User: Here are the two sequences for this discussion. The target is a RanBP2-type domain-containing protein from Oleiagrimonas: MTREPEIYCPACQWHPRGDSRWICARSKGGCGTRWNTFWTGGCCPGCGHHWETTQCLVCKKVSPHVDWYHFPPEEEAQREKAREVTA
The starting binder is a nanobody: QVQLQESGGGLVQPGGSLRLSCAASGSSSFTLSAGWYRQTPGNQRELVATIIYHGYTLYADSLKGRFTISRENAENTVYLQMNSLKPEDTAIYYCKYTDLDNLHKMAHYWGQGTQVTVSS

Folding the sequences together gives this model.
């Protein structure tokens, strides 16, 4: 059992497909590159821009990119314990 | 918080090979992707290759299969095998880790860079 996060829209729970593509929007300082944003954690491979938000291709809501990553409950408990030890 | 240790750069003749490595250590966090960028003077850093936690790999189109990225999960180490090197591959190569930390924030870590020089 891996402790990998599951990726889905935090608003509508849509799961991106491997062929899903987002655009590094030129209107926001991007370069127009199309890619699957979850390949790079939101970093455009064409210009290096770090996208802090991601628009859902289904429900169209814009959410923080980090909110798309959902760890299993057991893994989240371990991450909470790690924060307590470090703090 | 994460510390990156790069190695493997140097001087090589055209057609030669090099293998870069980058090991990450520090507080625990989840690595979403790890890879390599390169930079020449006066230019922006450009992606060379990245590997994501599912194992999918992404390469810059200009490499045309000459480079291979791989990852050793147990050691949290990413490798870049560079073959058929050309003078235009001369650059500083930076490893990059993109992590989702325990505070649920995206963290971007860059190595110090390693010089690769391809010269006859």
Numbering runs sequentially along each chain as shown, so the binder's numbers follow no antibody scheme. Where does the binder sit?

Expert: Everything here, structures and outcomes alike, comes from computation, and nothing has been measured. In the model, binder residue Y53 in CDR2 lies against the target's E4, P5 and I7, while I52, Y56 and L58 surround the target's W39. F30 and L32 in CDR1 reach F71 and Y69. CDR3 covers the target's H65, V66 and Y69 and runs along a helix carrying R79 and R83. Framework residues Y37 and L47 sit by C43 and P45, and K96 and H108 meet H50.

User: Take the first mutant, Y53F with K105R. Y53 touches E4, P5 and I7, and its side chain hydrogen-bonds to the backbone of P5. K105, in CDR3, only grazes V66. Claim: this mutant and the starting design bind the target about equally. True or false?

Expert: False; the mutant is predicted to bind better, and it becomes the template. F53 keeps all three neighbours but gives up the hydrogen bond, and R105 still only grazes V66. Perhaps a purely greasy ring suits this spot better than one with a hydroxyl, but the two substitutions came together, so neither can be credited alone.

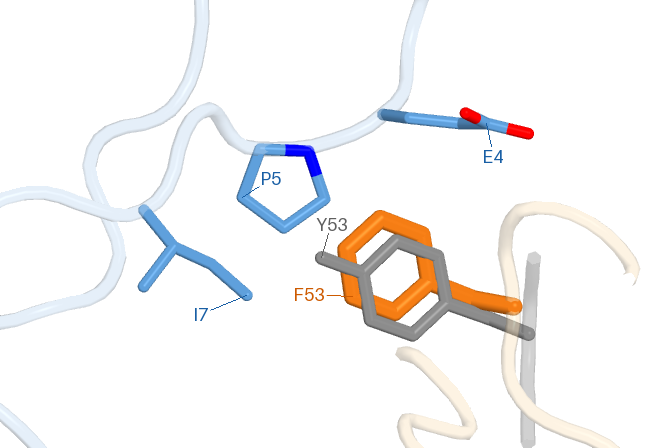
Close-up of Y53F, with the old side chain in gray, the new one in orange and the target's E4, P5 and I7 in blue. Here and below, any dashes link polar atoms that lie close in one sampled model; the text counts only contacts that most of the models share.

User: Next is F30Y. In the template, F30 in CDR1 rests on the target's E4, P5 and F71. Predict the outcome for complex formation.

Expert: Complex formation is predicted to be disfavoured, so the template stays. Y30 still meets P5 and F71 but loses E4, while the binder's K96 gains contact with C43. The ring is the same size, so the likely problem is the added polar hydroxyl in a mostly greasy contact.

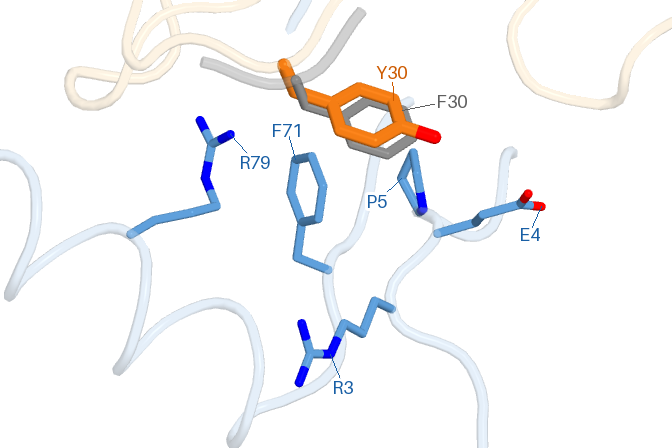
Close-up of F30Y, with the target's R3, E4, P5, F71 and R79.

User: Now L58V. L58, in CDR2, sits against the target's W39. Does the substitution reduce the binder's affinity for the target?

Expert: No, affinity is predicted to increase, and this mutant becomes the template. V58 still rests on W39, and the binder's Y37 regains a contact with C43. A plausible reading is that a shorter greasy side chain is enough beside the broad tryptophan ring.

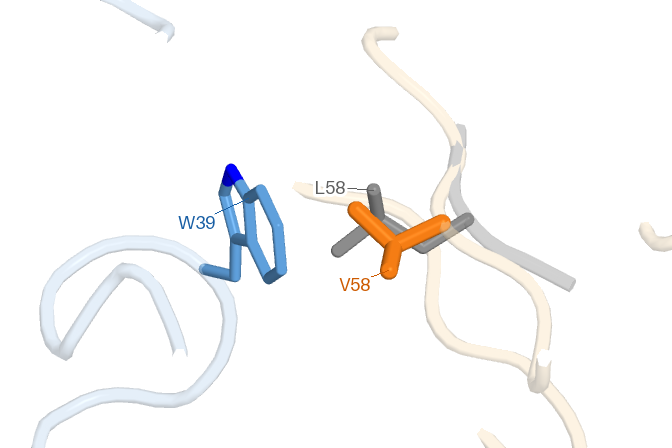
Close-up of L58V beside the target's W39.

User: What about F53Y with T98G? F53 covers E4, P5 and I7, and T98 in CDR3 lightly meets T40 and G41. Does this make a weaker binder?

Expert: Yes, a weaker one by prediction, and the template is kept. Y53 recovers the side-chain hydrogen bond to the backbone of P5, but G98 has no lasting contact and K96 lets go of H50. The result fits a preference for phenylalanine over tyrosine at 53, though glycine, which has no side chain and adds flexibility, may equally be to blame.

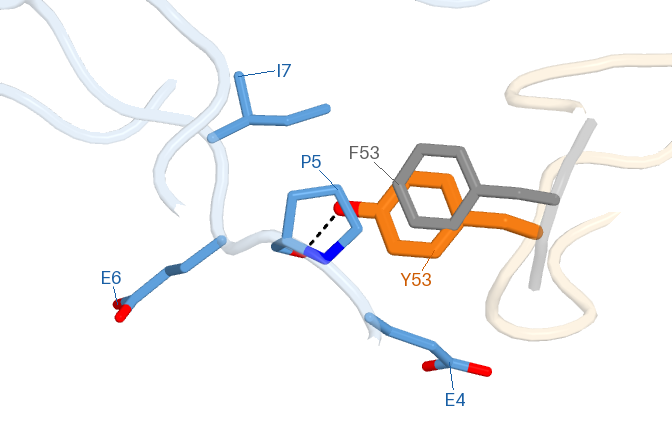
Close-up of F53Y, with the target's E4, P5, E6 and I7.

User: Then F53L alone, starting from the same F53 contacts with E4, P5 and I7. Claim: the mutant and the template bind the target about equally. True or false?

Expert: True, about equally, as far as the prediction can tell, so the template does not change. L53 touches the same three residues. H54 gains a backbone hydrogen bond to E4, while Y56 loses W39. The site seems to need a greasy side chain more than an aromatic one.

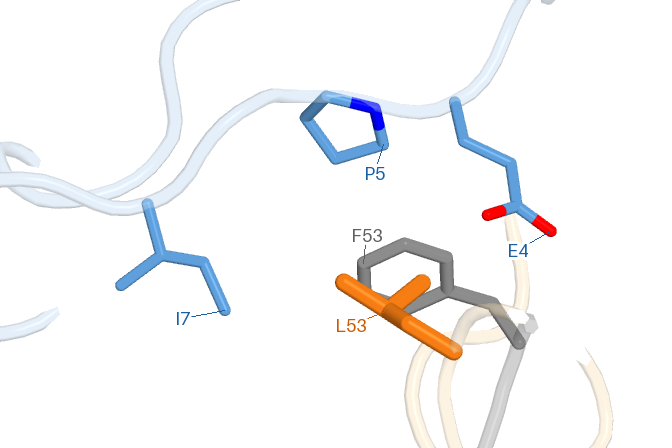
Close-up of F53L, with the target's E4, P5 and I7.

User: F53S comes with L103I. F53 has the contacts just described, and L103 in CDR3 lies against the target's R83. Predict the effect on complex formation.

Expert: Complex formation is predicted to be strongly disfavoured, and the template stands. S53 hydrogen-bonds to E4 but no longer covers P5 or I7. I103 actually gains neighbours, touching A82, R83 and T86. That makes the small, polar serine the likelier culprit, though the pair was never separated.

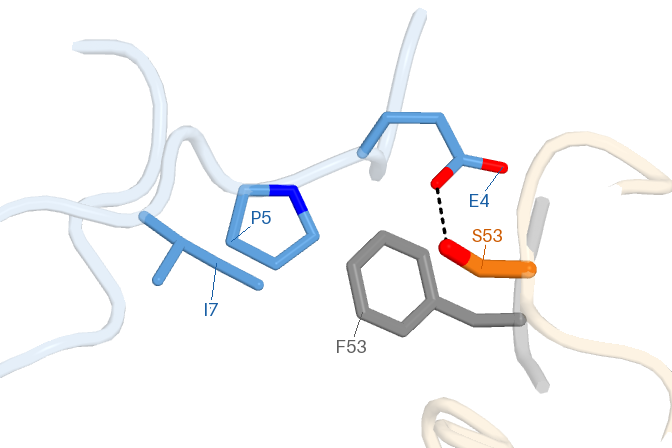
Close-up of F53S, with the target's E4, P5 and I7.

User: A triple mutant follows: F30W, F53Y and L103S. In the template F30 meets E4, P5 and F71, F53 meets E4, P5 and I7, and L103 meets R83. Does it reduce affinity?

Expert: Yes, affinity is predicted to fall by a wide margin, and the template is retained. W30 loses E4, Y53 loses P5, and S103 makes no lasting contact. N102 also drops its backbone hydrogen bond to R83. Lost greasy surface at 103 may contribute, but the three substitutions cannot be untangled.

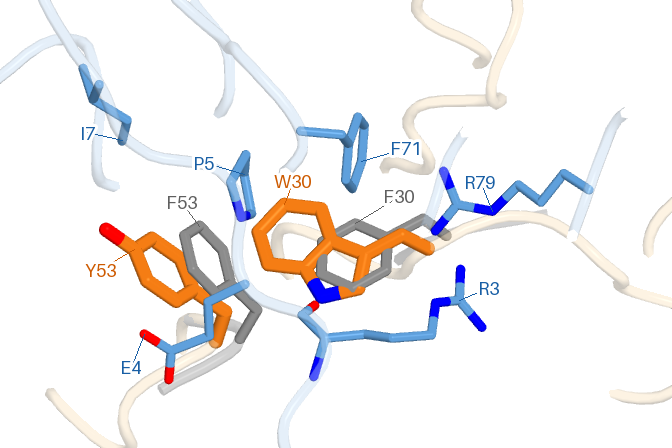
Close-up of F30W and F53Y, with the target's R3, E4, P5, I7, F71 and R79.

User: Consider T50S. T50, in CDR2, makes only slight contact with W39 and T40. Is the mutant a weaker binder?

Expert: Yes, weaker by prediction, so the template remains. S50 gains a side-chain hydrogen bond to the backbone of W39, yet K96 loses its hydrogen bond to H50 and H104 loses Y69. Serine lacks threonine's methyl group, which may matter next to W39, but the contacts don't explain why the distant ones go.

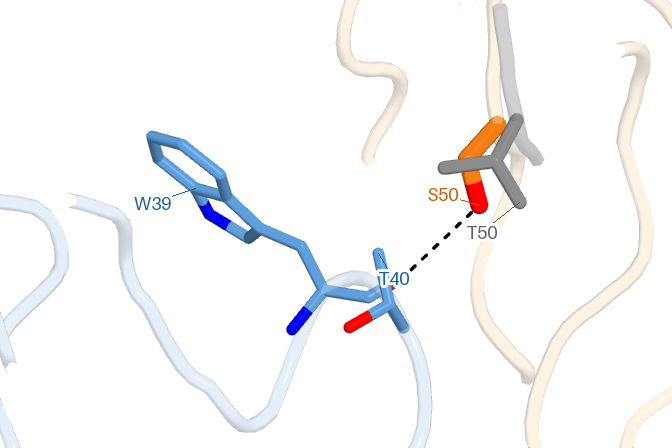
Close-up of T50S, with the target's W39 and T40.

User: Position 30 again, this time F30I alone. F30 still touches E4, P5 and F71. Claim: the mutant and the template bind about equally. True or false?

Expert: False; the mutant is predicted to bind better, and it is the new template. I30 keeps only F71, and N102 and M106 each lose a contact, while W110 gains C43. The contact list alone would not foretell this gain. What can be said is that isoleucine stays fully greasy against F71, unlike the tyrosine tried here earlier.

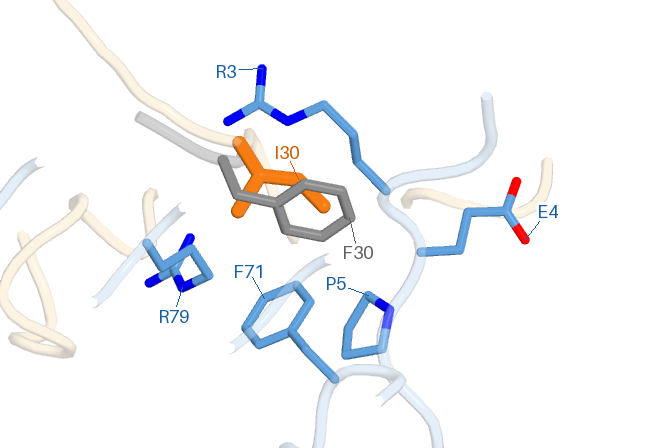
Close-up of F30I, with the target's R3, E4, P5, F71 and R79.

User: Now H54P. H54, in CDR2, just brushes E4. Predict the outcome for complex formation.

Expert: It is predicted to be strongly disfavoured, and the template holds. P54 brushes E4 much as before, but S33 loses T40, Y37 loses C43 and Q44 loses C47. Proline is rigid and has no backbone NH to offer, so it may force the loop into a less suitable shape.

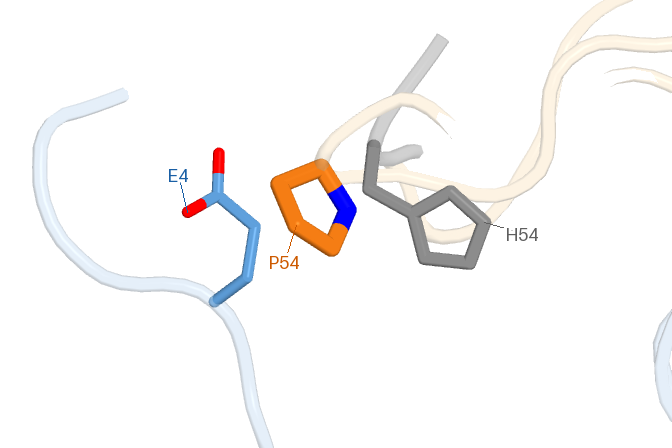
Close-up of H54P, with the target's E4.

User: L32Y is next. L32, in CDR1, rests on the target's Y69. Does the substitution reduce affinity?

Expert: Yes, a large loss is predicted, and the template is unchanged. Y32 gains side-chain hydrogen bonds to Y69 and to the backbone of F38, and also touches G41. Meanwhile S33 loses T40, and R45 loses a backbone hydrogen bond with C47. The larger, more polar side chain probably costs more in fit than its new bonds repay.

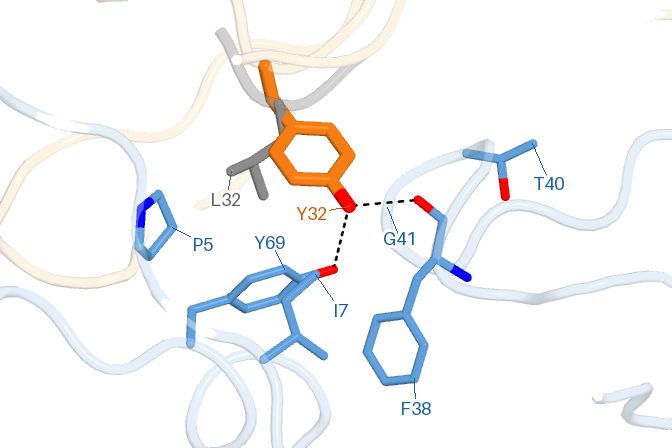
Close-up of L32Y, with the target's P5, I7, F38, T40, G41 and Y69.

User: How about Y56F? Y56, in CDR2, lies against W39. Does this make the binder weaker?

Expert: No, binding is predicted to be essentially unchanged, and the template is not replaced. F56 holds the same contact with W39, so the tyrosine's hydroxyl appears to contribute little here.

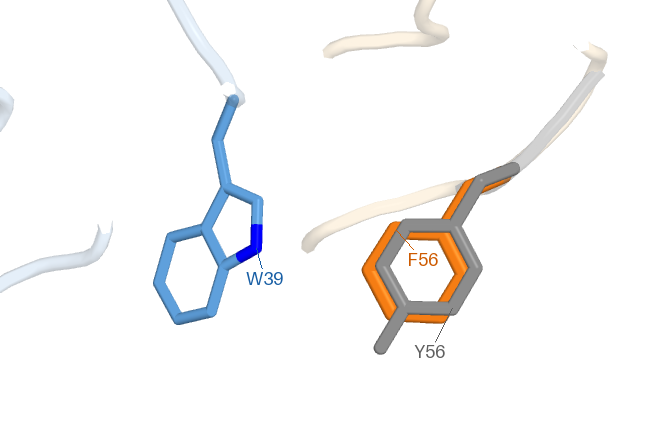
Close-up of Y56F beside the target's W39.

User: S33R arrives with Y56G. S33's side chain hydrogen-bonds to the backbone of W39 and touches T40, and Y56 sits on W39. Claim: mutant and template bind about equally. True or false?

Expert: False; the mutant is predicted to bind far worse, and the template stays. The model cannot place this complex reliably, so no new contacts can be read from it. A long, charged arginine may not fit where a small serine sat, while glycine removes a ring from W39; their shares are unknown.

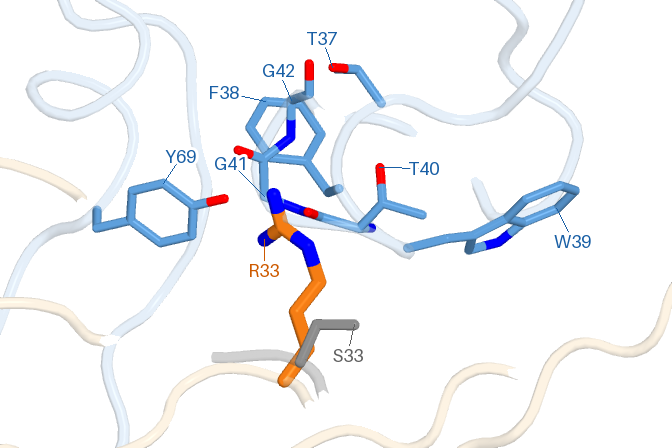
Close-up of S33R, the mutant laid onto the template's pose, with the target's T37, F38, W39, T40, G41, G42 and Y69.

User: Next, F53R with H108N. F53 touches E4, P5 and I7, and H108 in CDR3 touches H50. Predict the effect on complex formation.

Expert: Complex formation is predicted to be strongly disfavoured, so the template carries on. R53 reaches only I7, with no salt bridge to E4 despite the opposite charges, and N108 hardly meets H50. S33 also loses its bond to W39. A charged side chain probably suits the greasy patch by P5 and I7 poorly, but H108N may share the blame.

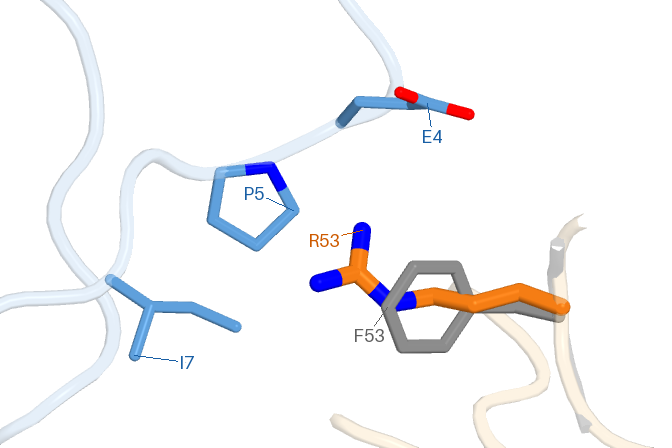
Close-up of F53R, the old binder laid onto the new pose, with the target's E4, P5 and I7.

User: Another triple: F53V, Y56M and V58S. F53 covers E4, P5 and I7, while Y56 and V58 both rest on W39. Does it reduce affinity?

Expert: No, affinity is predicted to increase, and this mutant becomes the template. V53 keeps all three neighbours, S58 stays on W39, and M56 has no lasting contact. T50 now touches W39, and H54 gains a backbone hydrogen bond to E4. Smaller side chains at 53 and 58 may let the loop sit closer, but no single substitution can be credited.

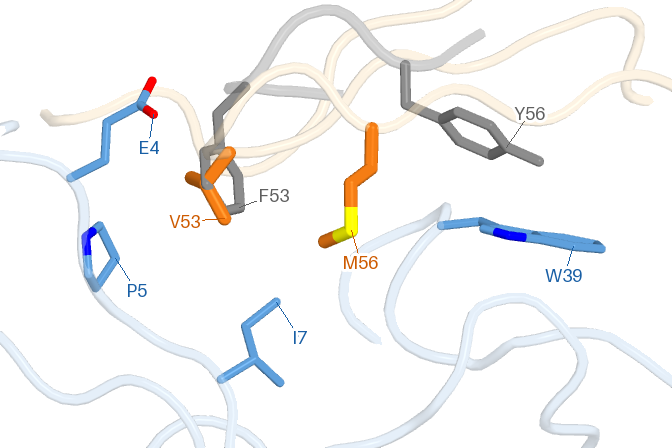
Close-up of F53V and Y56M, with the target's E4, P5, I7 and W39.

User: And N102D? N102, in CDR3, touches A82 and R83, with a side-chain hydrogen bond to the backbone of A82 and a backbone hydrogen bond to R83. Is the mutant a weaker binder?

Expert: No, binding is predicted to be about the same, so the template is kept. D102 loses both hydrogen bonds and only skims R79, A82 and R83, while L103 gains T86. Aspartate's negative charge near two arginines may offset the lost bonds.

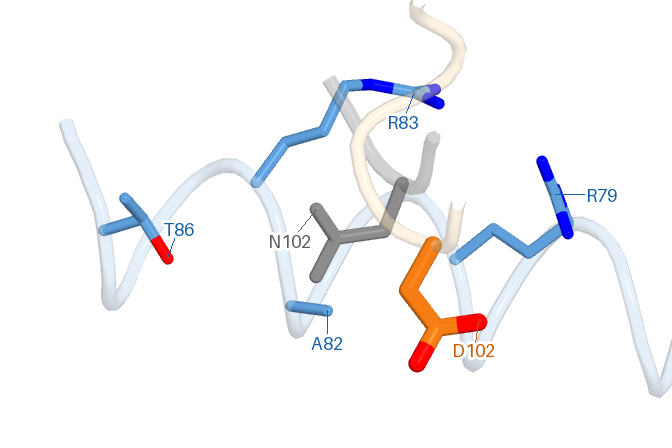
Close-up of N102D, with the target's R79, A82, R83 and T86.

User: Which design stands at the end?

Expert: The F53V, Y56M, V58S mutant is the overall best, predicted to bind far better than the starting design. It differs from the start by F30I, Y53V, Y56M, L58S and K105R. Its sequence is: QVQLQESGGGLVQPGGSLRLSCAASGSSSITLSAGWYRQTPGNQRELVATIIVHGMTSYADSLKGRFTISRENAENTVYLQMNSLKPEDTAIYYCKYTDLDNLHRMAHYWGQGTQVTVSS

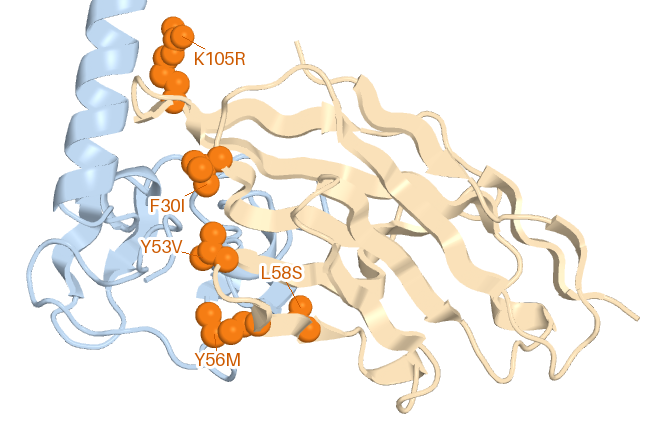
The whole final complex, target in pale blue and binder in pale orange, with the side chains that differ from the start as orange spheres.

User: So what does this target want from a binder?

Expert: The predictions favor a compact, greasy side chain at 53, against E4, P5 and I7. Phenylalanine and leucine rank alike there, and valine belongs to the best design. Serine, arginine and a return to tyrosine all appear in losing mutants, though always with other substitutions.

At 30, facing F71, isoleucine beats phenylalanine and tyrosine does worse, each tested alone. Leucine should stay at 32, against Y69. Around W39, I52 supplies greasy contact, threonine is favored over serine at 50, and valine beats leucine at 58; serine at 58 is also acceptable within the best design. Position 56 is tolerant: tyrosine and phenylalanine rank alike, and methionine sits in the best design without touching the target. Keeping 33 small looks sensible, but arginine was tried only alongside Y56G.

In CDR3, L100, H104 and M106 cover the V66 patch, D101 and N102 meet the helix at R79, A82 and R83, and H108 meets H50. Asparagine and aspartate both serve at 102. L103 is best kept, with some doubt, since its replacements came only in combinations.

At 54, avoid proline. In the final model H54 bonds with E4, P5 and E6, and framework R71 forms a salt bridge with E4, so this acidic edge suits such partners. Finally, don't count hydrogen bonds alone: T50S and L32Y both gain them and are still predicted to bind worse.